# Designing a minibinder against a dynein heavy chain motor region

The binder covered a largely helical patch of the target, a bilaterian dynein heavy chain ATP-binding dynein motor region domain-containing protein. The patch had a hydrophobic centre with charged and polar residues on either side. All structures and binding outcomes here came from computation, not from measurement.

Target sequence: MTGWNSEGLPPDELSVQNGILTTRASRFPLCIDPQEQALFWIKKREHPHNLKIVTFNDADFLKQLEIAIKYGFPVLFQDVDNYIDPVIDNVLEKNIKTQGGRSFVILGDKEVDYDPKFRMYLTTKIANPSFNPAVYAKATVINYTVTISVS

Starting binder, 70 residues: GKVRIPQIDIKFLLLVMASEKLAYRFYNILKSKGKVDNIILEKINGKWYIFMEFKSKKDKDEVLKWLKSQ

Folding the sequences together gives this model.
Amino acid sequence: MTGWNSEGLPPDELSVQNGILTTRASRFPLCIDPQEQALFWIKKREHPHNLKIVTFNDADFLKQLEIAIKYGFPVLFQDVDNYIDPVIDNVLEKNIKTQGGRSFVILGDKEVDYDPKFRMYLTTKIANPSFNPAVYAKATVINYTVTISVS
Amino acid sequence: GKVRIPQIDIKFLLLVMASEKLAYRFYNILKSKGKVDNIILEKINGKWYIFMEFKSKKDKDEVLKWLKSQ
Repeated sequence: MTGWNSEGLPPDELSVQNGILTTRASRFPLCIDPQEQALFWIKKREHPHNLKIVTFNDADFLKQLEIAIKYGFPVLFQDVDNYIDPVIDNVLEKNIKTQGGRSFVILGDKEVDYDPKFRMYLTTKIANPSFNPAVYAKATVINYTVTISVS
Repeated sequence: GKVRIPQIDIKFLLLVMASEKLAYRFYNILKSKGKVDNIILEKINGKWYIFMEFKSKKDKDEVLKWLKSQ
């Protein structure tokens, strides 16, 4: 049994595939998650790593994101809607600049030191979202469907 | 047995196989072809997975063609 099952990700083949995409793809995951399967799993998995949980409606989400990038904490944006604030585009696109071994990303008007342990997750409860097509180039869009074991 | 994943995304492919020996053989061949942008081999729940990302549909289709010929 993998650690994913103990974290609440079901052991069926589709759930394992979603887990691989969420953790291994080169772009940060945007999970279509109407039943909150990804949300629950990510919360359990990342809780020991100082997971920061925000929404784009939180007044301090930029401050929380800045801190997470600098110190390498995981961030979860939950309740994402069809509009994703372009202020985070450099983070999604991994536009990381390197000067003399120092890595940083531009977040709004700030240069934010980039810790390679940083990771970001986005989840939405919208079953059939209408994301801007550019989102599909910036993030790994993953459909967390209800899986029924059919073995 | 092998299971192919029906994810609708032109950027990636996932192979599943039971045999460690076969998994390493496929991984090494696929890694060496230069068509895969990111390739990861790992064992999950007793099965071996090869995750691949591609820069283009053309590269993915070439890898799919090779896989079908095996």

At the start, the binder laid four strands against this patch. Its Phe12, Leu14, Ile44, Tyr49 and Phe51 together covered the target's Val16, Ile20 and Leu21. Binder Lys47 paired with target Glu13, Glu42 with target Arg24, and Glu53 hydrogen-bonded to target Ser26. Each variant was compared with the parent sequence, meaning the best design up to that point.

## 1. E53Q

E53Q was predicted to bind worse. On the binder's fourth strand, Glu53 had rested against target Ala25 and Ser26, hydrogen-bonding to Ser26, including its backbone. Glutamine is similar in shape but uncharged, and the variant could not be placed reliably, hinting that the charge mattered.

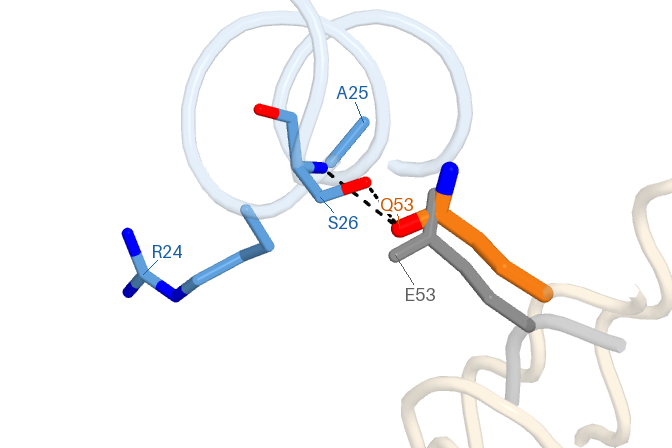
E53Q beside target Arg24, Ala25 and Ser26, with the old side chain gray, the new one orange and target residues blue. Here and below, any dashes link polar atoms that lie close in one sampled model; the text counts only contacts that most of the models share.

## 2. F12I

With F12I, predicted affinity rose. Phe12, on the second strand, had leaned on target Leu21, whereas isoleucine only grazed Leu21, Ala25 and Thr140. These lighter contacts did not explain the gain, although a β-branched residue may have suited the strand. The swap was carried forward.

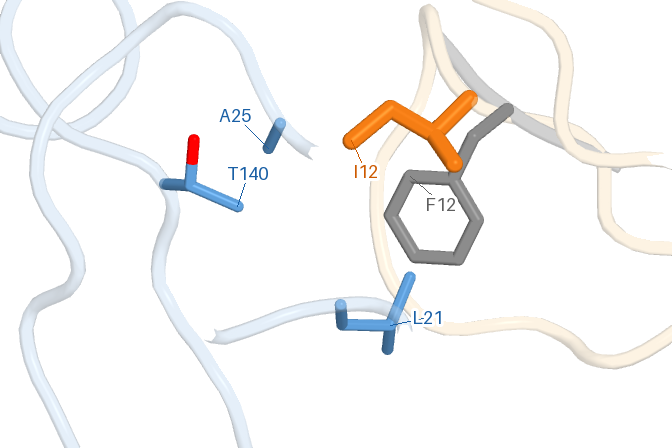
F12I with target Leu21, Ala25 and Thr140.

## 3. E53Q

Tried on the Ile12 parent sequence, E53Q was far inferior by the score. Replacing the carboxylate that bonded to target Ser26 with an amide again left the binding position uncertain.

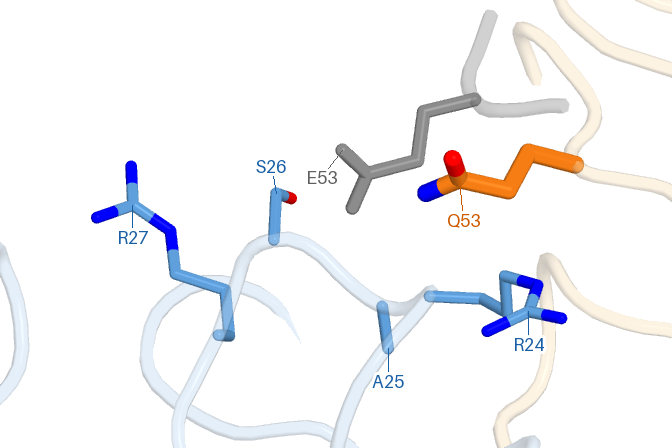
E53Q near target Arg24, Ala25, Ser26 and Arg27.

## 4. E53D

Predicted affinity fell sharply with E53D, and no dependable complex emerged. Aspartate kept the charge but was one carbon shorter, suggesting that glutamate's reach toward target Ala25 and Ser26 also counted.

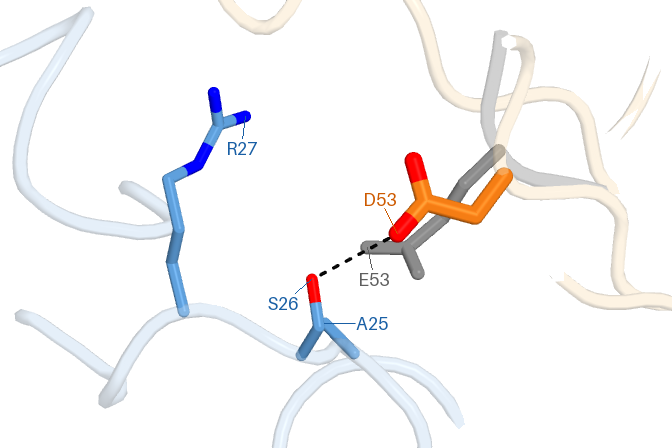
E53D beside target Ala25, Ser26 and Arg27.

## 5. E53F

The E53F variant was predicted to bind much worse and had no reliable placement. A phenyl ring cannot make glutamate's hydrogen bonds to target Ser26, and its bulk probably fitted this polar loop poorly.

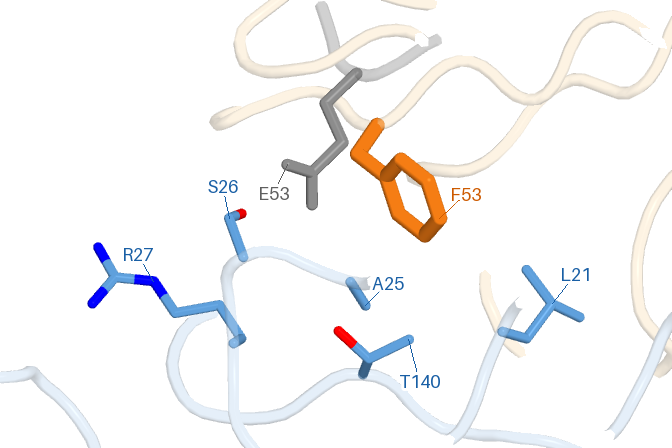
E53F with target Leu21, Ala25, Ser26, Arg27 and Thr140.

## 6. I10D/N38K

I10D/N38K was superior by the score and became the parent sequence. On the third strand, Asn38 had only brushed target Arg24, while the longer lysine hydrogen-bonded to its backbone. Binder Pro6 also gained contact with target Leu21. Loop position 10 had no lasting target contact with either residue. The new bond plausibly helped, but neither swap was tested alone.

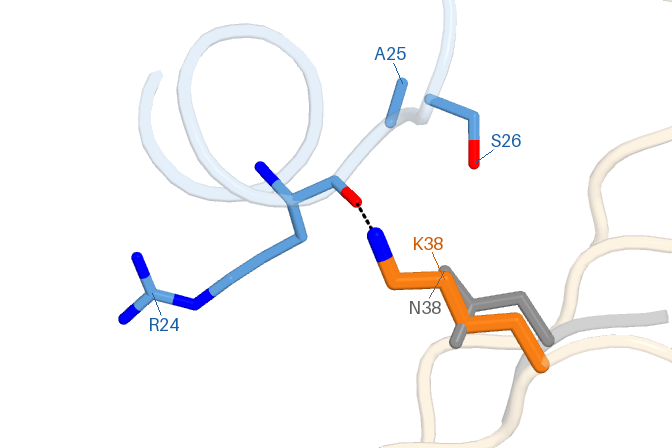
N38K beside target Arg24, Ala25 and Ser26.

## 7. P6V/K11E

Predicted affinity rose greatly with P6V/K11E, and both swaps were kept. In a binder loop, Lys11 had lacked a steady partner, whereas glutamate formed a salt bridge with target Arg27. On the first strand, Pro6 had touched target Leu21, and valine met Gln17 instead.

Binder Arg4 gained a salt bridge with target Glu13, Ile8 moved from target Val141 to Leu21, and Tyr49 lost its hydrogen bond to Glu13. Better charge matching and a more regular strand without proline may both have contributed.

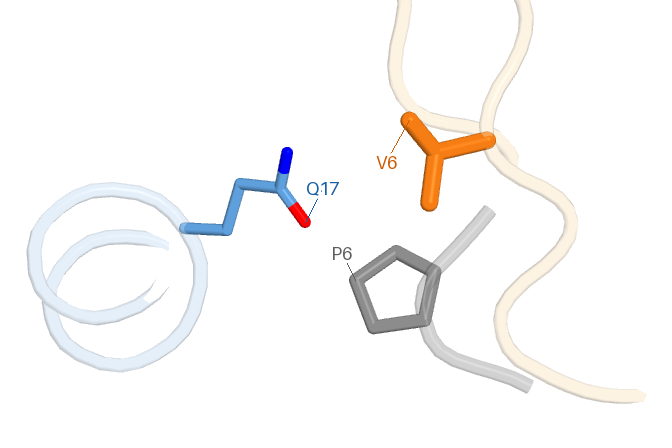
P6V and target Gln17, with the old binder laid onto the new pose.

## 8. Y49W/E53P

Y49W/E53P was predicted to bind far worse. On the fourth strand, tryptophan kept Tyr49's contacts with target Glu13, Val16 and Ile20 and added Gln17, but proline gave up Glu53's bonds to Ser26. Binder Ile12 gained target Leu21, while Leu14 lost Ile20, Phe51 lost Leu21 and Lys38 lost its bond to Arg24. Either a bulkier ring or a proline in the strand could have disturbed the fit.

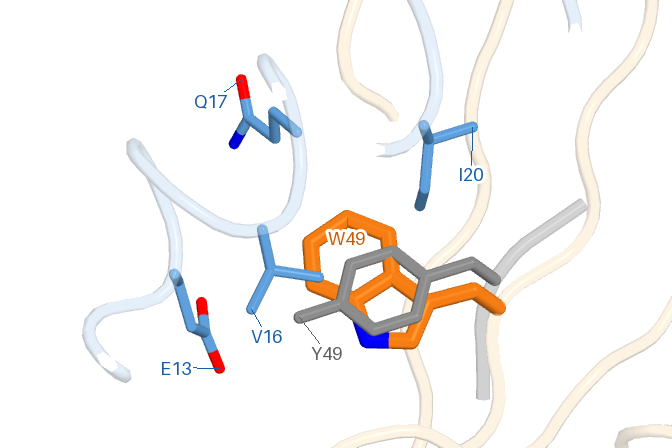
Y49W with target Glu13, Val16, Gln17 and Ile20.

## 9. Y49F

Y49F left predicted affinity about level, and the parent sequence stayed. Phenylalanine covered target Glu13, Val16 and Ile20 just as tyrosine had. The hydroxyl, which no longer bonded to Glu13 in this parent, appeared dispensable.

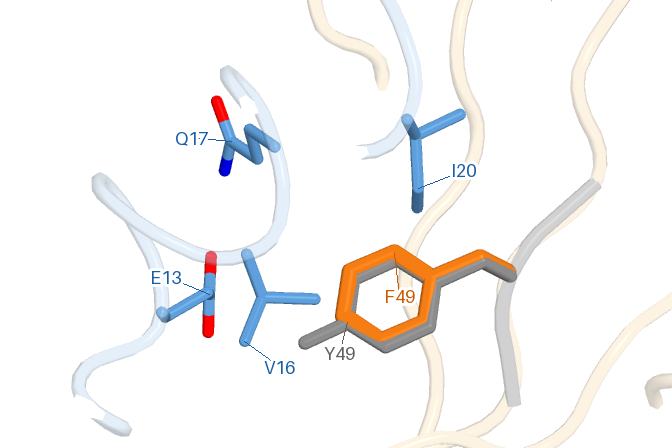
Y49F against target Glu13, Val16, Gln17 and Ile20.

## 10. L14P/F51W

By the score, L14P/F51W was far inferior. Binder Leu14 had covered target Gln17 and Ile20, and Phe51 had spanned Ile20, Leu21, Arg24 and Ala25. The variant could not be positioned with confidence. Proline may have disrupted the second strand, or tryptophan crowded the centre of the interface.

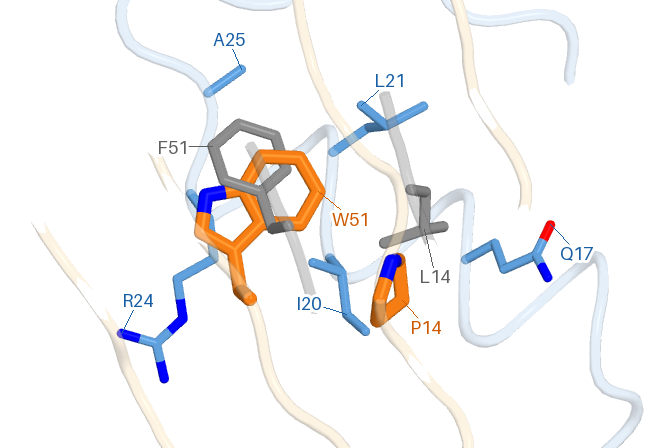
L14P and F51W with target Gln17, Ile20, Leu21, Arg24 and Ala25.

## 11. E53A

E53A brought a large fall in predicted affinity. Alanine's methyl group made no lasting target contact, so the hydrogen bonds to Ser26 vanished. With no other contact changes, this pointed directly to the value of the glutamate side chain.

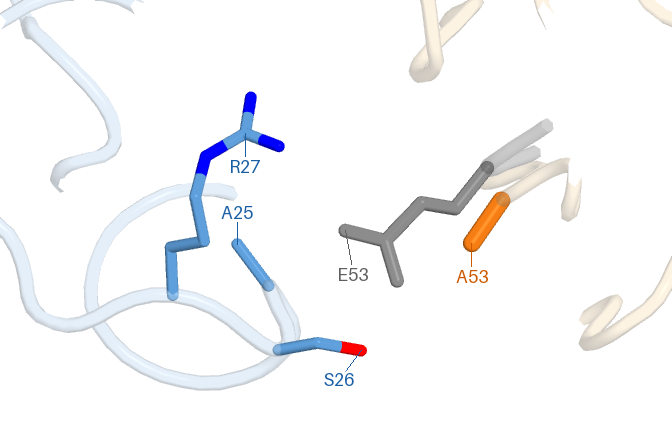
E53A near target Ala25, Ser26 and Arg27.

## 12. E42A/Y49R

The pair E42A/Y49R was predicted to bind much worse, and its placement was unreliable. Alanine removed the third strand's salt bridge to target Arg24, while arginine put a charge where Tyr49 had covered target Val16 and Ile20. Either could have been costly.

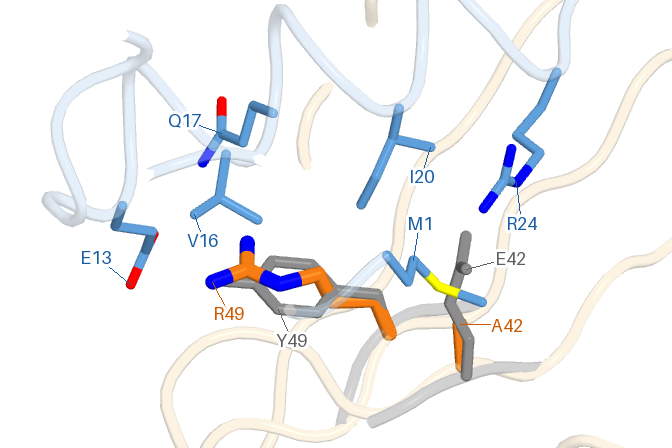
E42A and Y49R with target Met1, Glu13, Val16, Gln17, Ile20 and Arg24, the variant laid onto the earlier design's pose.

## 13. I8L/V16N

Predicted affinity dropped steeply with I8L/V16N. Leucine retained Ile8's contact with target Leu21. The binder's own Val16 had skimmed target Glu13 and Gln17, and asparagine skimmed only Glu13. Binder Tyr49 lost Glu13, and Glu53 gained target Ala25. These small shifts hardly explained the drop, but losing two β-branched residues may have weakened the sheet.

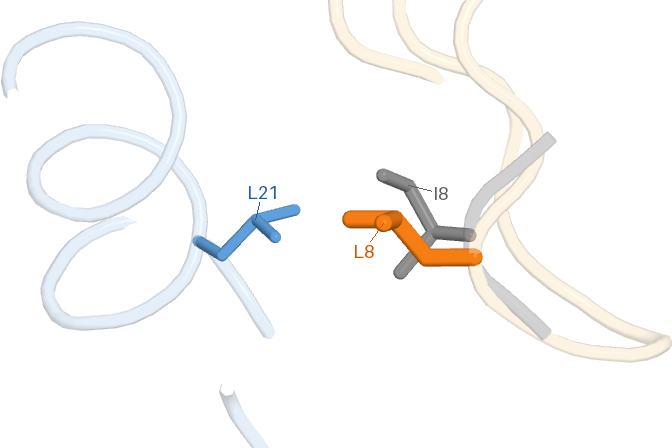
I8L beside target Leu21.

## 14. E11D/E53Q

E11D/E53Q was inferior by the score. Asp11 kept the salt bridge to target Arg27, and Gln53 kept the hydrogen bonds to Ser26, so the contacts did not account for the result. Lost negative charge near Arg27 would fit the earlier E53Q results, although the shorter Asp11 may have contributed.

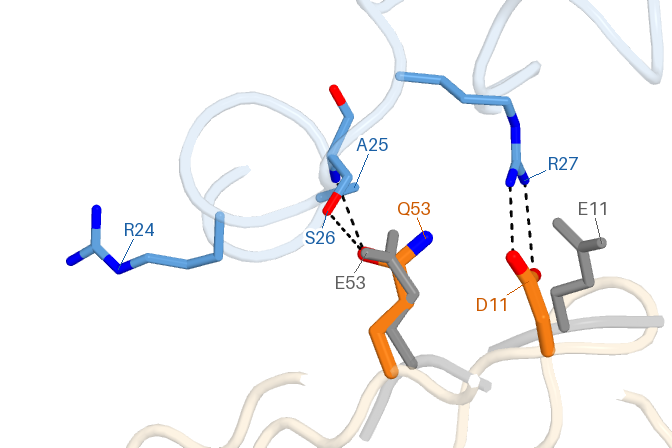
E11D and E53Q with target Arg24, Ala25, Ser26 and Arg27.

## 15. I40M/E53D

With I40M/E53D, the binder was predicted to bind far worse. Methionine lay against target Arg24, as Ile40 had on the third strand. Aspartate still hydrogen-bonded to target Ser26 but no longer nestled against it. Shorter reach fitted the earlier E53D result, though an effect of methionine could not be excluded.

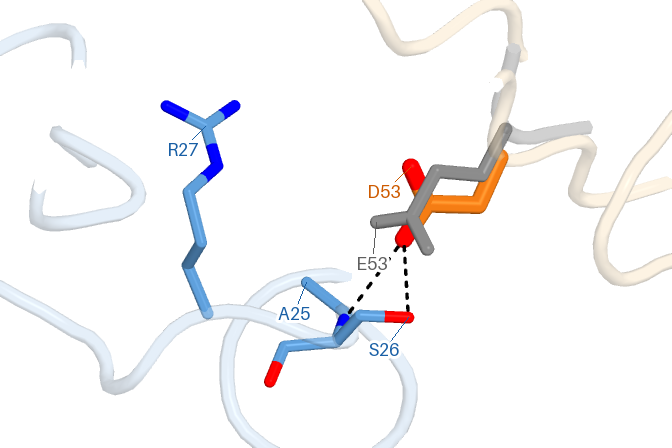
E53D near target Ala25, Ser26 and Arg27.

## 16. L14F/K38M

L14F/K38M lowered predicted affinity. Phenylalanine added target Leu21 to Leu14's contacts with Gln17 and Ile20. Methionine lost Lys38's bond to the Arg24 backbone and only brushed Arg24, Ala25 and Ser26. Binder Ile12, Tyr49 and Glu53 gained target Leu21, Gln17 and Ala25, respectively. The extra packing may not have repaid the lost bond, or the ring itself may have fitted poorly.

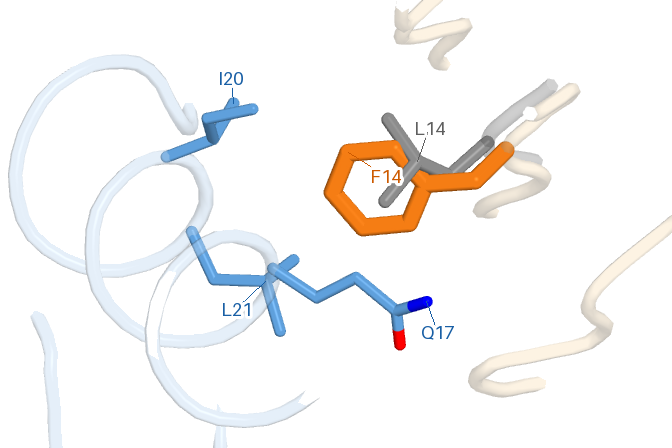
L14F with target Gln17, Ile20 and Leu21.

## 17. I8W

I8W was predicted to bind worse. Tryptophan kept the first strand's contact with target Leu21, reached Ile142 and hydrogen-bonded to the Val141 backbone. However, binder Phe51 lost Leu21 while Ile12 gained it, suggesting that the large ring won peripheral contacts at the expense of central packing.

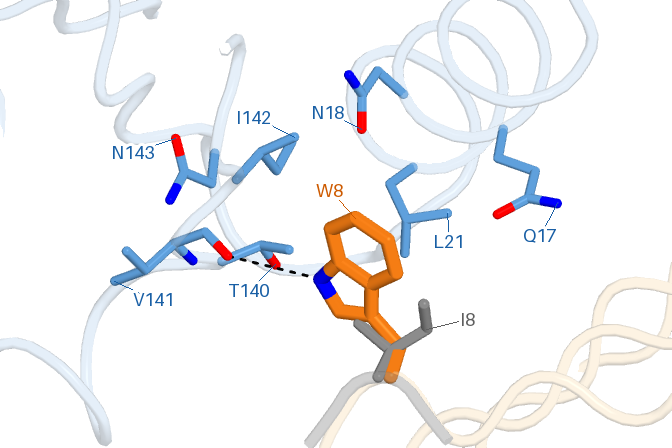
I8W among target Gln17, Asn18, Leu21, Thr140, Val141, Ile142 and Asn143.

## 18. Q7N/Y49H

Q7N/Y49H was roughly equal by the score and was not adopted. First-strand position 7 had no steady target contact before or after. Histidine kept Tyr49's packing and added a hydrogen bond to target Glu13, but binder Arg4 and Lys47 lost their salt bridges to that residue. The gain and losses may have cancelled.

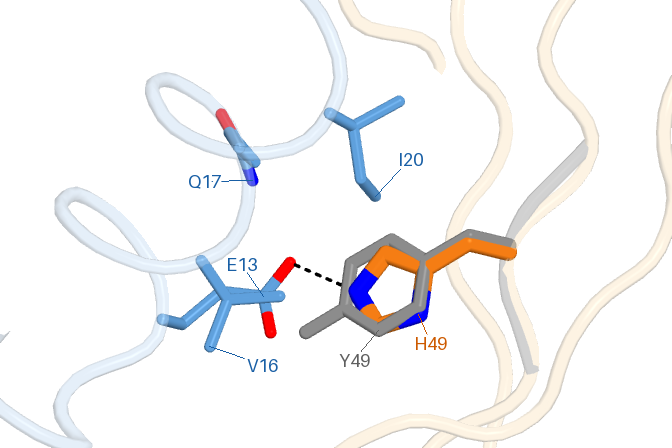
Y49H with target Glu13, Val16, Gln17 and Ile20.

## 19. K47H

Predicted affinity fell with K47H. On the fourth strand, Lys47 had formed a salt bridge with target Glu13, whereas the shorter, mostly neutral histidine found no steady partner. Binder Tyr49 also lost contact with Glu13. A long, positive side chain seemed to suit this position.

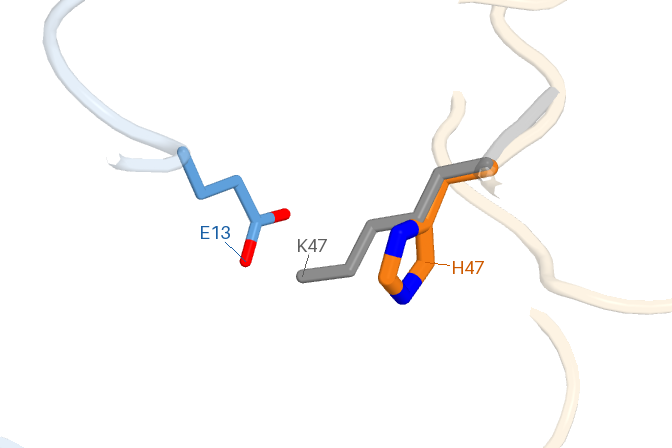
K47H beside target Glu13.

## Final design and what the target wants

The best design came from variant 7 and carried P6V/I10D/K11E/F12I/N38K. It was predicted to bind far better than the start, with a confidently modelled interface.

Final sequence: GKVRIVQIDDEILLLVMASEKLAYRFYNILKSKGKVDKIILEKINGKWYIFMEFKSKKDKDEVLKWLKSQ

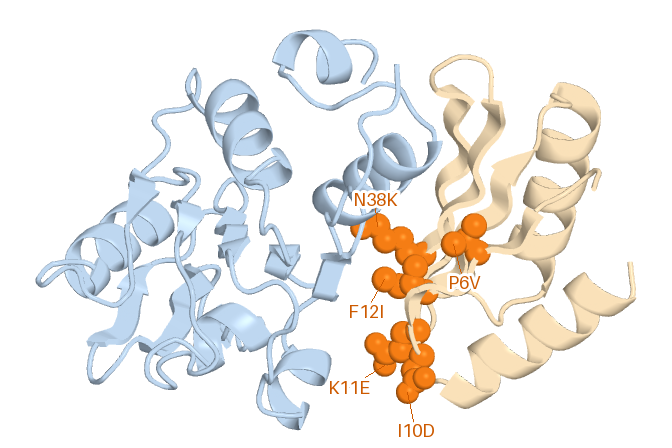
The final complex, with the target pale blue, the binder pale orange and side chains that differ from the start as orange spheres.

The predictions favored a hydrophobic centre, with binder Ile8, Leu14, Ile44, Tyr49 and Phe51 covering target Val16, Ile20 and Leu21. Position 49 accepted tyrosine or phenylalanine, and histidine alongside Q7N. Variants with larger rings at 8, 14, 49 or 51 all fared worse, although only I8W was tested alone.

Around that centre, the favored design matched the target's charges. Binder Arg4 and Lys47 met target Glu13, Glu42 met Arg24, and Asp9 and Glu11 met Arg27, while Lys38 bonded to the Arg24 backbone. The clearest preference was for glutamate at 53, facing target Ser26, where both length and charge appeared to matter.

The predictions argued against replacing Glu53 or Lys47 and against adding bulk merely to gain contacts. More tentatively, they disfavored prolines within strands and the loss of β-branched residues from the sheet.